# Fitting a nanobody to an acetyltransferase

How can one binder satisfy a surface where charged side chains lie among aromatic rings and other nonpolar groups? Covering a greasy patch is usually favorable, but covering a charge strips away water that needs replacing. This site on [ribosomal protein bS18]-alanine N-acetyltransferase, from an Oscillospiraceae bacterium, presents just such a mixture.

The target sequence is: MIEFVLMEKRHLDGLVKVEEECFNSGYAKNTFEKELENKIAVYFVAEEADEVLGYAGMWNICGSADIMNVGVLKKNRCMGIAQKLLFVIEDYCRRNNVFEINLEVRKSNIPARNLYKKLGYNEIDVRKGYYDGKEDAVIMKKILTGDEK

The starting nanobody is: QVQLQESGGGLEQAGDSLRLSCAASGLSLIRAIMGWFRQAPGKEREFVAYIIWVNAMTYYTNSVKGRFTISRDNAKNTVYLQMNSLKPEDTAVYYCARGYPIGRRRFRVNADYWGQGTQVTVSS

Predicted complex (target, then binder):
């Protein structure tokens, strides 16, 4: 059974593995250690039998949340883990007086943009050359204060 | 409208210290990441340091750790870069930048605001 839990020190080695597979220059272990000490950071880990399958993290700055990373190991993709991580983040945000969630995604990443739209995110801005000066980022936002019903 | 004004650049000898300032105007920095970048002649602009405004957490590139300190003064809406033990390799134009806290690429941020830059020259 896959559990979705807050990041703890015991997860760090697994998180480094996710970073190494998912990103060309993945976070080092000490980067995650700094995030454990960062009071504005909230990271959720998807784990099964002590194996880290994926994670998502955000910063909550005065009620405005910014998603830092979402990463899922290739062998665990197509199991809805990324969507469940985003749901867990949103649930946390609603319980903690967050009024909006922001994220960025490569302009060319149509599947991710479509998923975020399906989850209630709207495209609000473009950051030119955000990815190494070569590709634009689309900034997307989900407003939480209007979901009372 | 946001403006970033760097000051404090100049000519120094190796081993000396210099303090750069960056005053921001036109909006609150509470949600910002403020950073310093530098560009030496013939090289690409490189990240030096950033500070998360709300909690003052700091991050540095390896070549300046232990020598440079980034800080901020909330009341003056100003970011500082204290540069100690200067080396000729620190010679560059130094840019202040405001970045968004979105995503993992803050160290290579295409900031929404950049200063005009201030020259730092370190002679041997």
């Amino acid at each position: 059974m896959i559990e979705f839990v807050l990041m703890e020190k015991r997860h760090l080695d697994g998180l480094v593995k996710v970073e190494e597979e998912c990103f060309n220059s993945g976070y080092a272990k000490n980067t995650f250690e700094k995030e454990l000490e960062n009071k504005i950071a909230v990271y959720f880990v998807a784990e099964e039998a002590d194996e880290v399958l994926g994670y998502a993290g955000m910063w909550n700055i005065c009620g405005s949340a910014d998603i830092m990373n979402v990463g899922v190991l290739k062998k665990n993709r197509c199991m809805g883990i990324a969507q469940k991580l985003l749901f867990v983040i949103e649930d946390y945000c609603r319980r903690n007086n967050v009024f909006e969630i922001n994220l960025e995604v490569r302009k060319s990443n149509i599947p991710a943009r479509n998923l975020y739209k399906k989850l209630g995110y709207n495209e609000i801005d473009v950051r030119k050359g955000y990815y190494d000066g070569k590709e634009d980022a689309v900034i997307m936002k989900k407003i939480l204060t209007g979901d009372e019903k | 409208q946001v403006q970033l004004q760097e000051s404090g650049g100049g000519l120094e000898q190796a081993g000396d210290s210099l303090r750069l300032s960056c005053a921001a105007s036109g909006l609150s920095l509470i949600r910002a990441i403020m950073g310093w970048f530098r560009q030496a002649p013939g090289k690409e602009r490189e990240f030096v340091a950033y500070i998360i405004w709300v909690n003052a957490m700091t991050y540095y590139t390896n070549s300046v750790k232990g020598r440079f300190t980034i800080s901020r003064d909330n009341a003056k809406n100003t970011v500082y870069l204290q540069m100690n033990s200067l080396k000729p390799e620190d010679t560059a134009v130094y840019y202040c930048a405001r970045g968004y806290p979105i995503g993992r690429r803050r160290f290579r941020v295409n900031a929404d605001y950049w200063g005009q830059g201030t020259q730092v020259t370190v002679s041997s």

All structures and outcomes here are computed predictions, and real binding may differ. Numbering runs sequentially along each chain and follows no antibody scheme. Every mutation is in the binder and is made on the working design, the best one so far.

## CDR2 and the middle of CDR3

What happens if we change Ile52 to Arg in CDR2? The mutant comes out far behind in the prediction and is dropped. Ile52 rests against the target's Trp59, whereas with arginine the binder cannot be placed reliably. A long, charged side chain probably suits this nonpolar contact poorly.

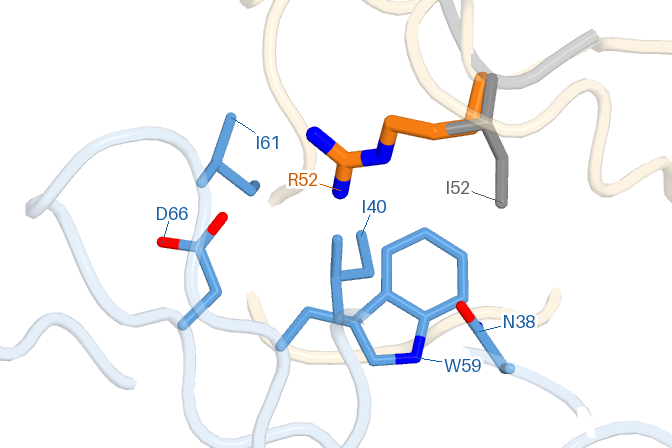
Ile52 to Arg near target Ile40, Trp59 and Ile61, with the old side chain gray, the new one orange and target residues blue. The close-ups each come from a single predicted structure, whose polar contacts are dashed; the text follows the consensus of the predictions, so the two can differ.

And Arg105 to Leu, in CDR3? This is expected to help, and Leu105 enters the working design. Arginine lies against target Tyr130 and forms a salt bridge with Asp132; leucine gives up both and meets the target's Trp59. Covering that ring may be worth more than a charge pair that competes with water.

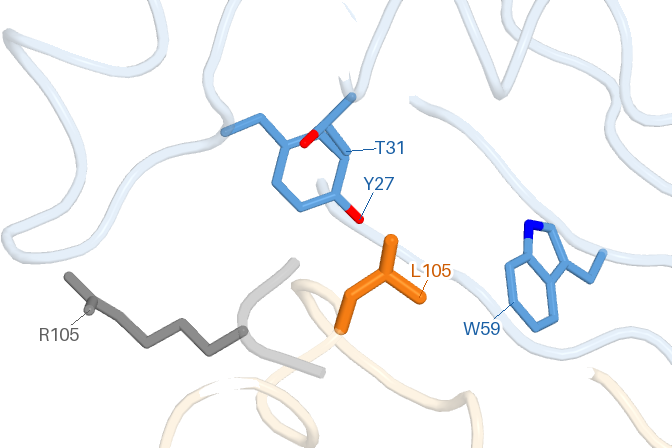
Arg105 to Leu beside target Tyr27, Thr31 and Trp59, with the old binder laid onto the new pose.

Suppose we combine Arg104 to Tyr, Leu105 to Arg and Arg106 to Tyr? The prediction is about level, so the working design stands. Arg105 takes over Arg104's salt bridge to target Glu19 and its contacts with Phe23 and Tyr27, while Tyr104 covers the target's Trp59. Tyr106 stays against target Tyr130 and Tyr131 but loses a salt bridge to Glu104. Neighbors trading jobs may explain the draw.

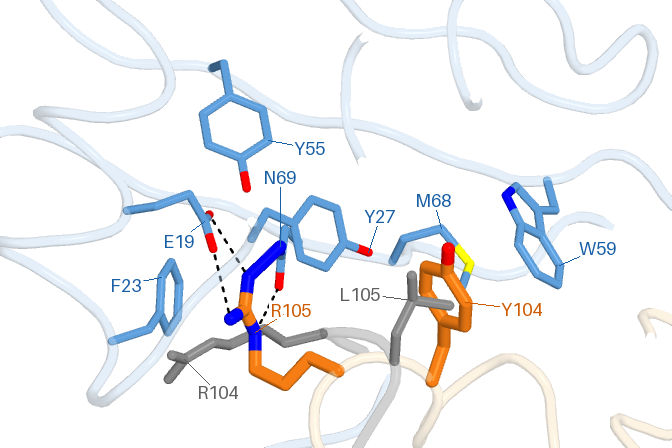
Arg104 to Tyr and Leu105 to Arg, overlaid near target Glu19, Phe23, Tyr27 and Trp59.

## CDR1 and the base of CDR3

How does Arg31 to Thr fare in CDR1? It is expected to hurt, and arginine stays. Both side chains touch target Ile61, but threonine appears too short to keep the hydrogen bonds to Ser64, and it has no charge to pair with Asp66.

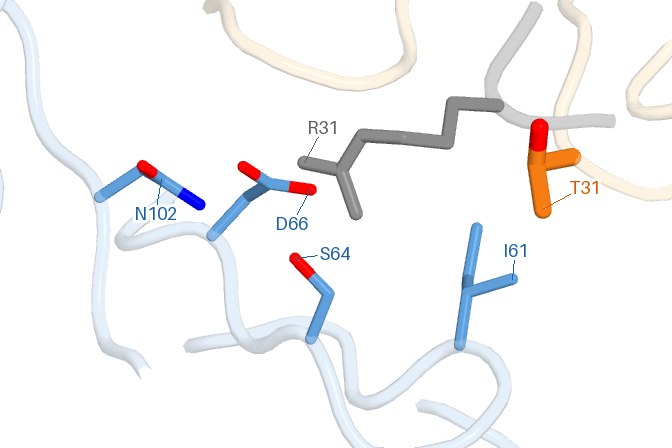
Arg31 to Thr beside target Ile61, Ser64 and Asp66.

What about Asp112 to Gly, at the base of CDR3? This mutant comes out behind in the prediction and is set aside. Neither residue holds a steady contact with the target, yet the binder shifts. Local contacts do not explain the loss; glycine may loosen the loop.

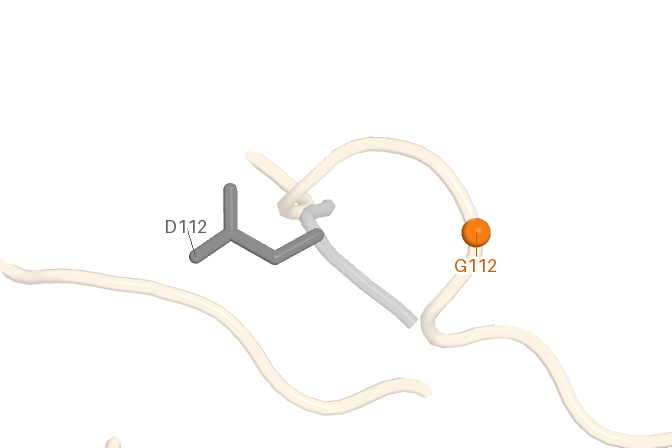
Asp112 to Gly in overlay, with no target residue close enough to draw.

## In and around CDR2

Does Thr58 to Asp change anything? The predicted result is much the same, and threonine remains. Aspartate keeps the backbone hydrogen bond to target Lys34 and adds a salt bridge to it. The attraction may only repay the cost of drawing those charges out of water.

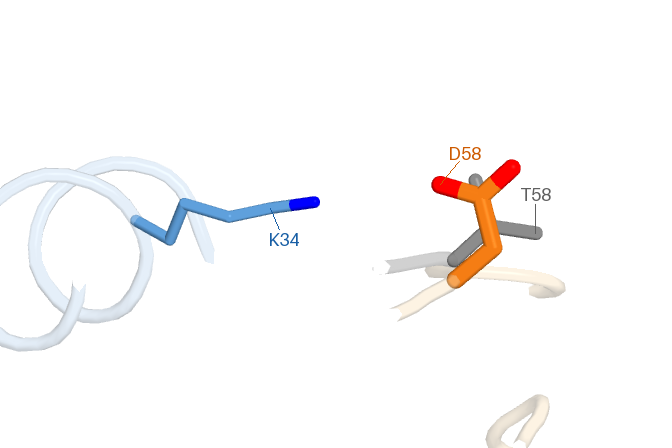
Thr58 to Asp beside target Lys34.

What would you expect from Val54 to Lys? It is expected to hurt badly, so valine is retained. Valine sits against the target's Ile40, and the lysine mutant finds no dependable binding position. As at position 52, a charge seems unwelcome against nonpolar surface.

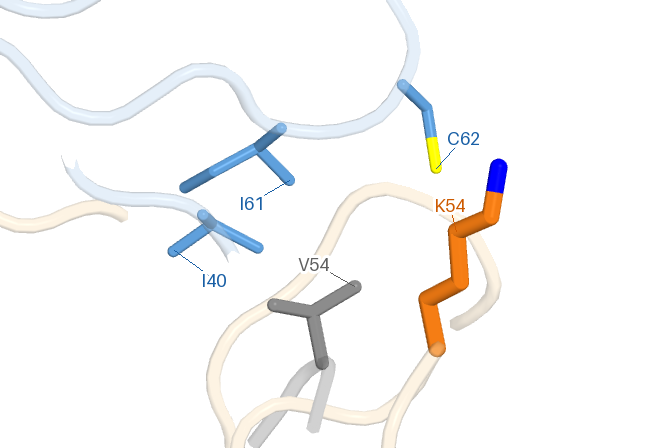
Val54 to Lys near target Ile40, Ile61 and Cys62.

What if Tyr59 to Glu comes together with Val109 to Glu in CDR3? The pair comes out ahead in the prediction, and both join the working design. Glu59 preserves tyrosine's contact with target Lys34 and adds a salt bridge. Position 109, previously without a steady partner, now grazes target Ser25. The charge pair is a tempting explanation, but this mutant cannot separate the two contributions.

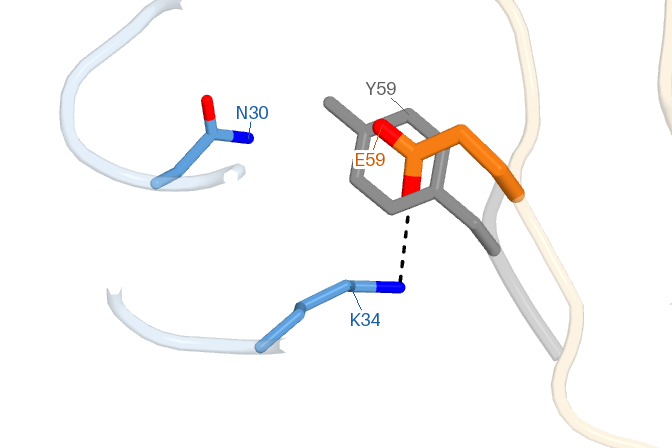
Tyr59 to Glu beside target Asn30 and Lys34.

## CDR3 and its neighboring loops

Where do Ile30 to Phe, Ile102 to Phe and Leu105 to Ala take us? They land far behind in the prediction, and none is kept. Phe30 presses more closely on target Ile61 and Cys62, and Phe102 adds target Ile139. However, Ala105 no longer reaches the target's Trp59, and the binder's Arg104 loses its links to target Glu19, Phe23 and Met68. Disturbing the loop may outweigh the added contact, though no single mutation can be blamed.

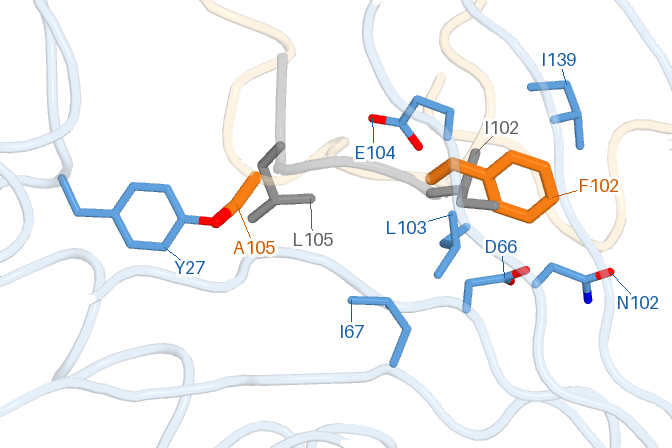
Ile102 to Phe and Leu105 to Ala near target Tyr27, Asp66, Glu104 and Ile139.

How about returning Glu59 to Tyr while changing Asn110 to Ala? Together they are expected to hurt, and we discard them. Position 59 loses its salt bridge to target Lys34, while position 110 loses a faint contact with target Gly129. The binder's Arg104 also parts from target Glu19 and Tyr27, leaving several possible causes.

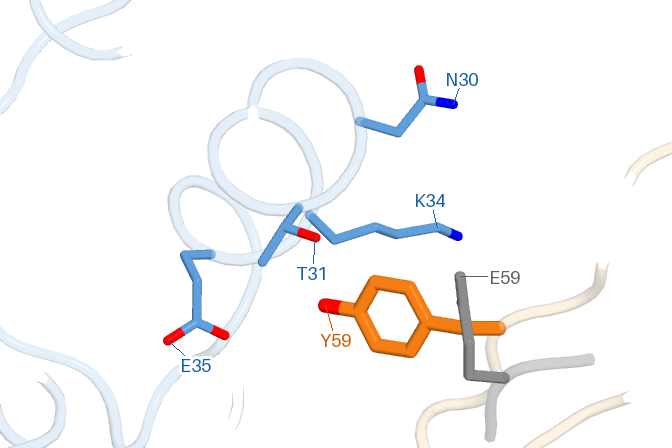
Glu59 to Tyr near target Thr31, Lys34 and Glu35.

What follows from Asn55 to Val with Ile102 to Leu? The prediction puts this mutant far behind, so neither is adopted. Valine trades a hydrogen bond to target Asn38 for contact with Ile40. Leucine gains target Ile139 but leaves Asp66, Leu103 and Glu104. The missing amide, the altered branching or both could be responsible.

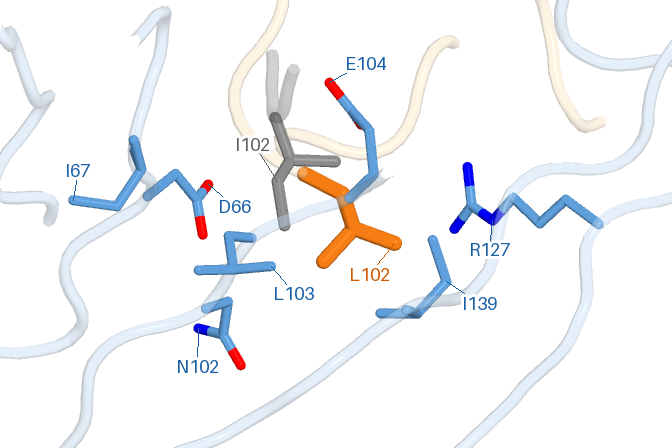
Ile102 to Leu among target Asp66, Asn102, Leu103, Glu104 and Ile139.

And Asn55 to Asp with Arg106 to Tyr? These are expected to hurt greatly and are left out. Beforehand, Asn55 hydrogen-bonds to target Asn38 and Arg106 brushes target Tyr130 and Tyr131. Afterward, the binder's placement is too uncertain to interpret. Both mutants that replace Asn55 fare poorly, which hints that its amide matters, but neither isolates it.

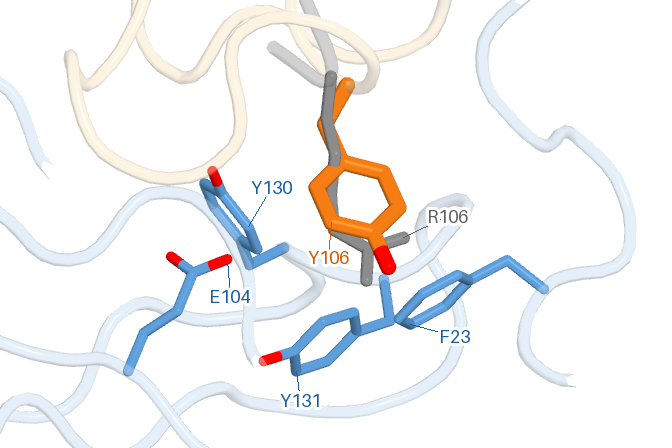
Arg106 to Tyr near target Glu104, Tyr130 and Tyr131.

## Along CDR3

What does Asn110 to Ala do alone? It comes out far behind in the prediction, and asparagine stays. Light contacts with target Gly129 and Tyr130 disappear, and the binder's Arg98 approaches the like charge of target Arg127, though these changes hardly explain so large a loss. Notice that the same mutation costs less alongside Glu59 to Tyr, so we cannot pin that earlier setback on losing Glu59.

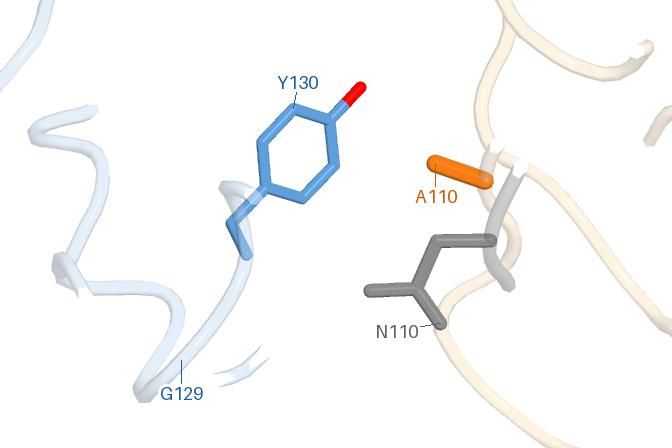
Asn110 to Ala beside target Gly129 and Tyr130.

What do you make of Pro101 to Ser, Gly103 to Trp and Arg108 to His together? They are expected to help, and all three pass into the working design. Gly103 offers only a backbone hydrogen bond to target Ile67. In a shifted pose, Trp103 nestles among target Glu19, Thr31, Phe32, Tyr43, Met68 and Asn69, hydrogen-bonding to Tyr43.

Ser101 exchanges proline's packing against target Trp59 and Met68 for a hydrogen bond to the Met68 backbone. His108 skims target Tyr130 and Asp132, where arginine has no steady partner, and the binder's Ile102 moves toward target Thr31 and Glu35. Filling a pocket with tryptophan plausibly contributes, but the credit belongs to the group.

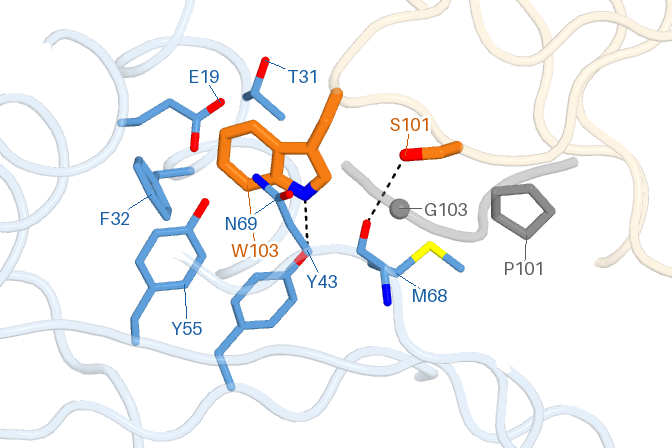
Gly103 to Trp and Pro101 to Ser, overlaid near target Glu19, Phe32, Tyr43 and Met68.

Which way does Tyr100 to Ile go? It comes out far ahead in the prediction and is carried forward. Tyrosine lies against target Arg127 and Tyr130, while isoleucine meets the target's Glu104 and Tyr130. Elsewhere, the binder's Val54 gains target Ile61, and its Glu59 swaps the salt bridge with target Lys34 for a hydrogen bond to Thr31. The smaller, branched side chain may let the whole binder settle better.

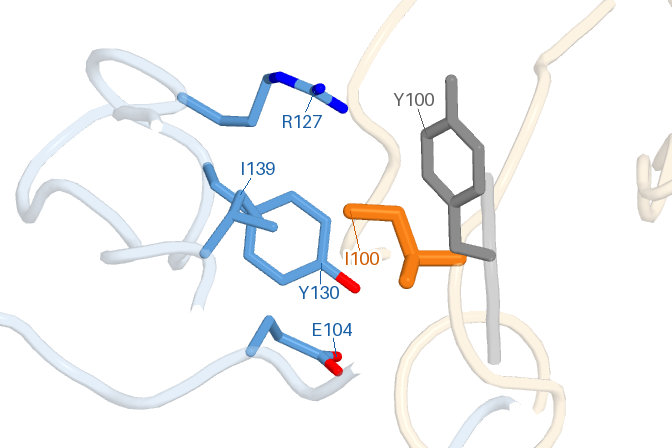
Tyr100 to Ile near target Glu104, Arg127 and Tyr130.

What happens when we change Trp103 to His? This is expected to hurt severely, so tryptophan remains. Histidine keeps no steady target contact, the binder shifts, and its Ile100 leaves target Glu104. The smaller, more polar ring apparently cannot fill the space between target Phe32, Tyr43 and Met68.

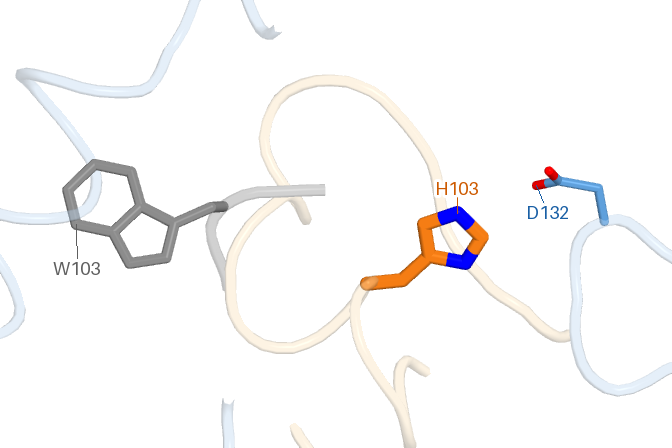
Trp103 to His in overlay, with target Asp132 drawn.

## The whole interface

The best design comes out far ahead of the start in the prediction, with a confidently modelled interface. It carries Tyr59 to Glu, Tyr100 to Ile, Pro101 to Ser, Gly103 to Trp, Arg105 to Leu, Arg108 to His and Val109 to Glu.

Its sequence is: QVQLQESGGGLEQAGDSLRLSCAASGLSLIRAIMGWFRQAPGKEREFVAYIIWVNAMTEYTNSVKGRFTISRDNAKNTVYLQMNSLKPEDTAVYYCARGISIWRLRFHENADYWGQGTQVTVSS

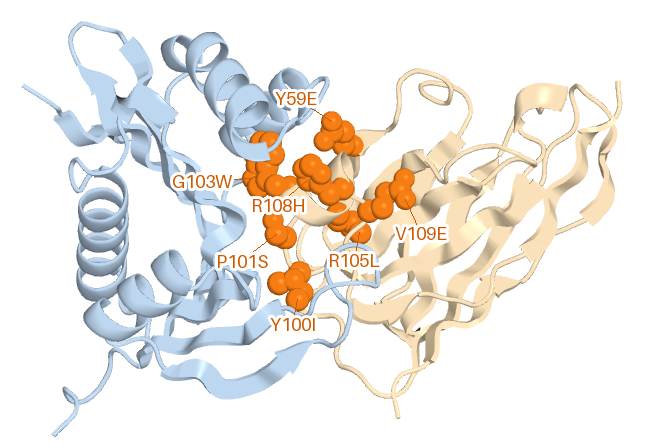
The final complex, with the target pale blue, the binder pale orange and the changed side chains as orange spheres.

So what does this target want? In CDR3, the predictions favor a large aromatic at binder position 103 that can hydrogen-bond to target Tyr43, and a compact hydrophobe at 100 beside target Tyr130. Leucine is preferred to arginine at 105, although that comparison precedes the change of pose. In CDR2, they favor nonpolar residues at 52 and 54 against target Trp59, Ile40 and Ile61.

Around these, the favored design places polar partners: Arg31 for target Ser64 and Asp66, Asn55 for target Asn38, Arg104 for target Glu104, Asn110 for target Asp132 and Asp112 for target Arg127. The predictions argue against long positive side chains at 52 or 54, against shrinking 31, 103, 110 or 112, and against assuming that an extra salt bridge must help.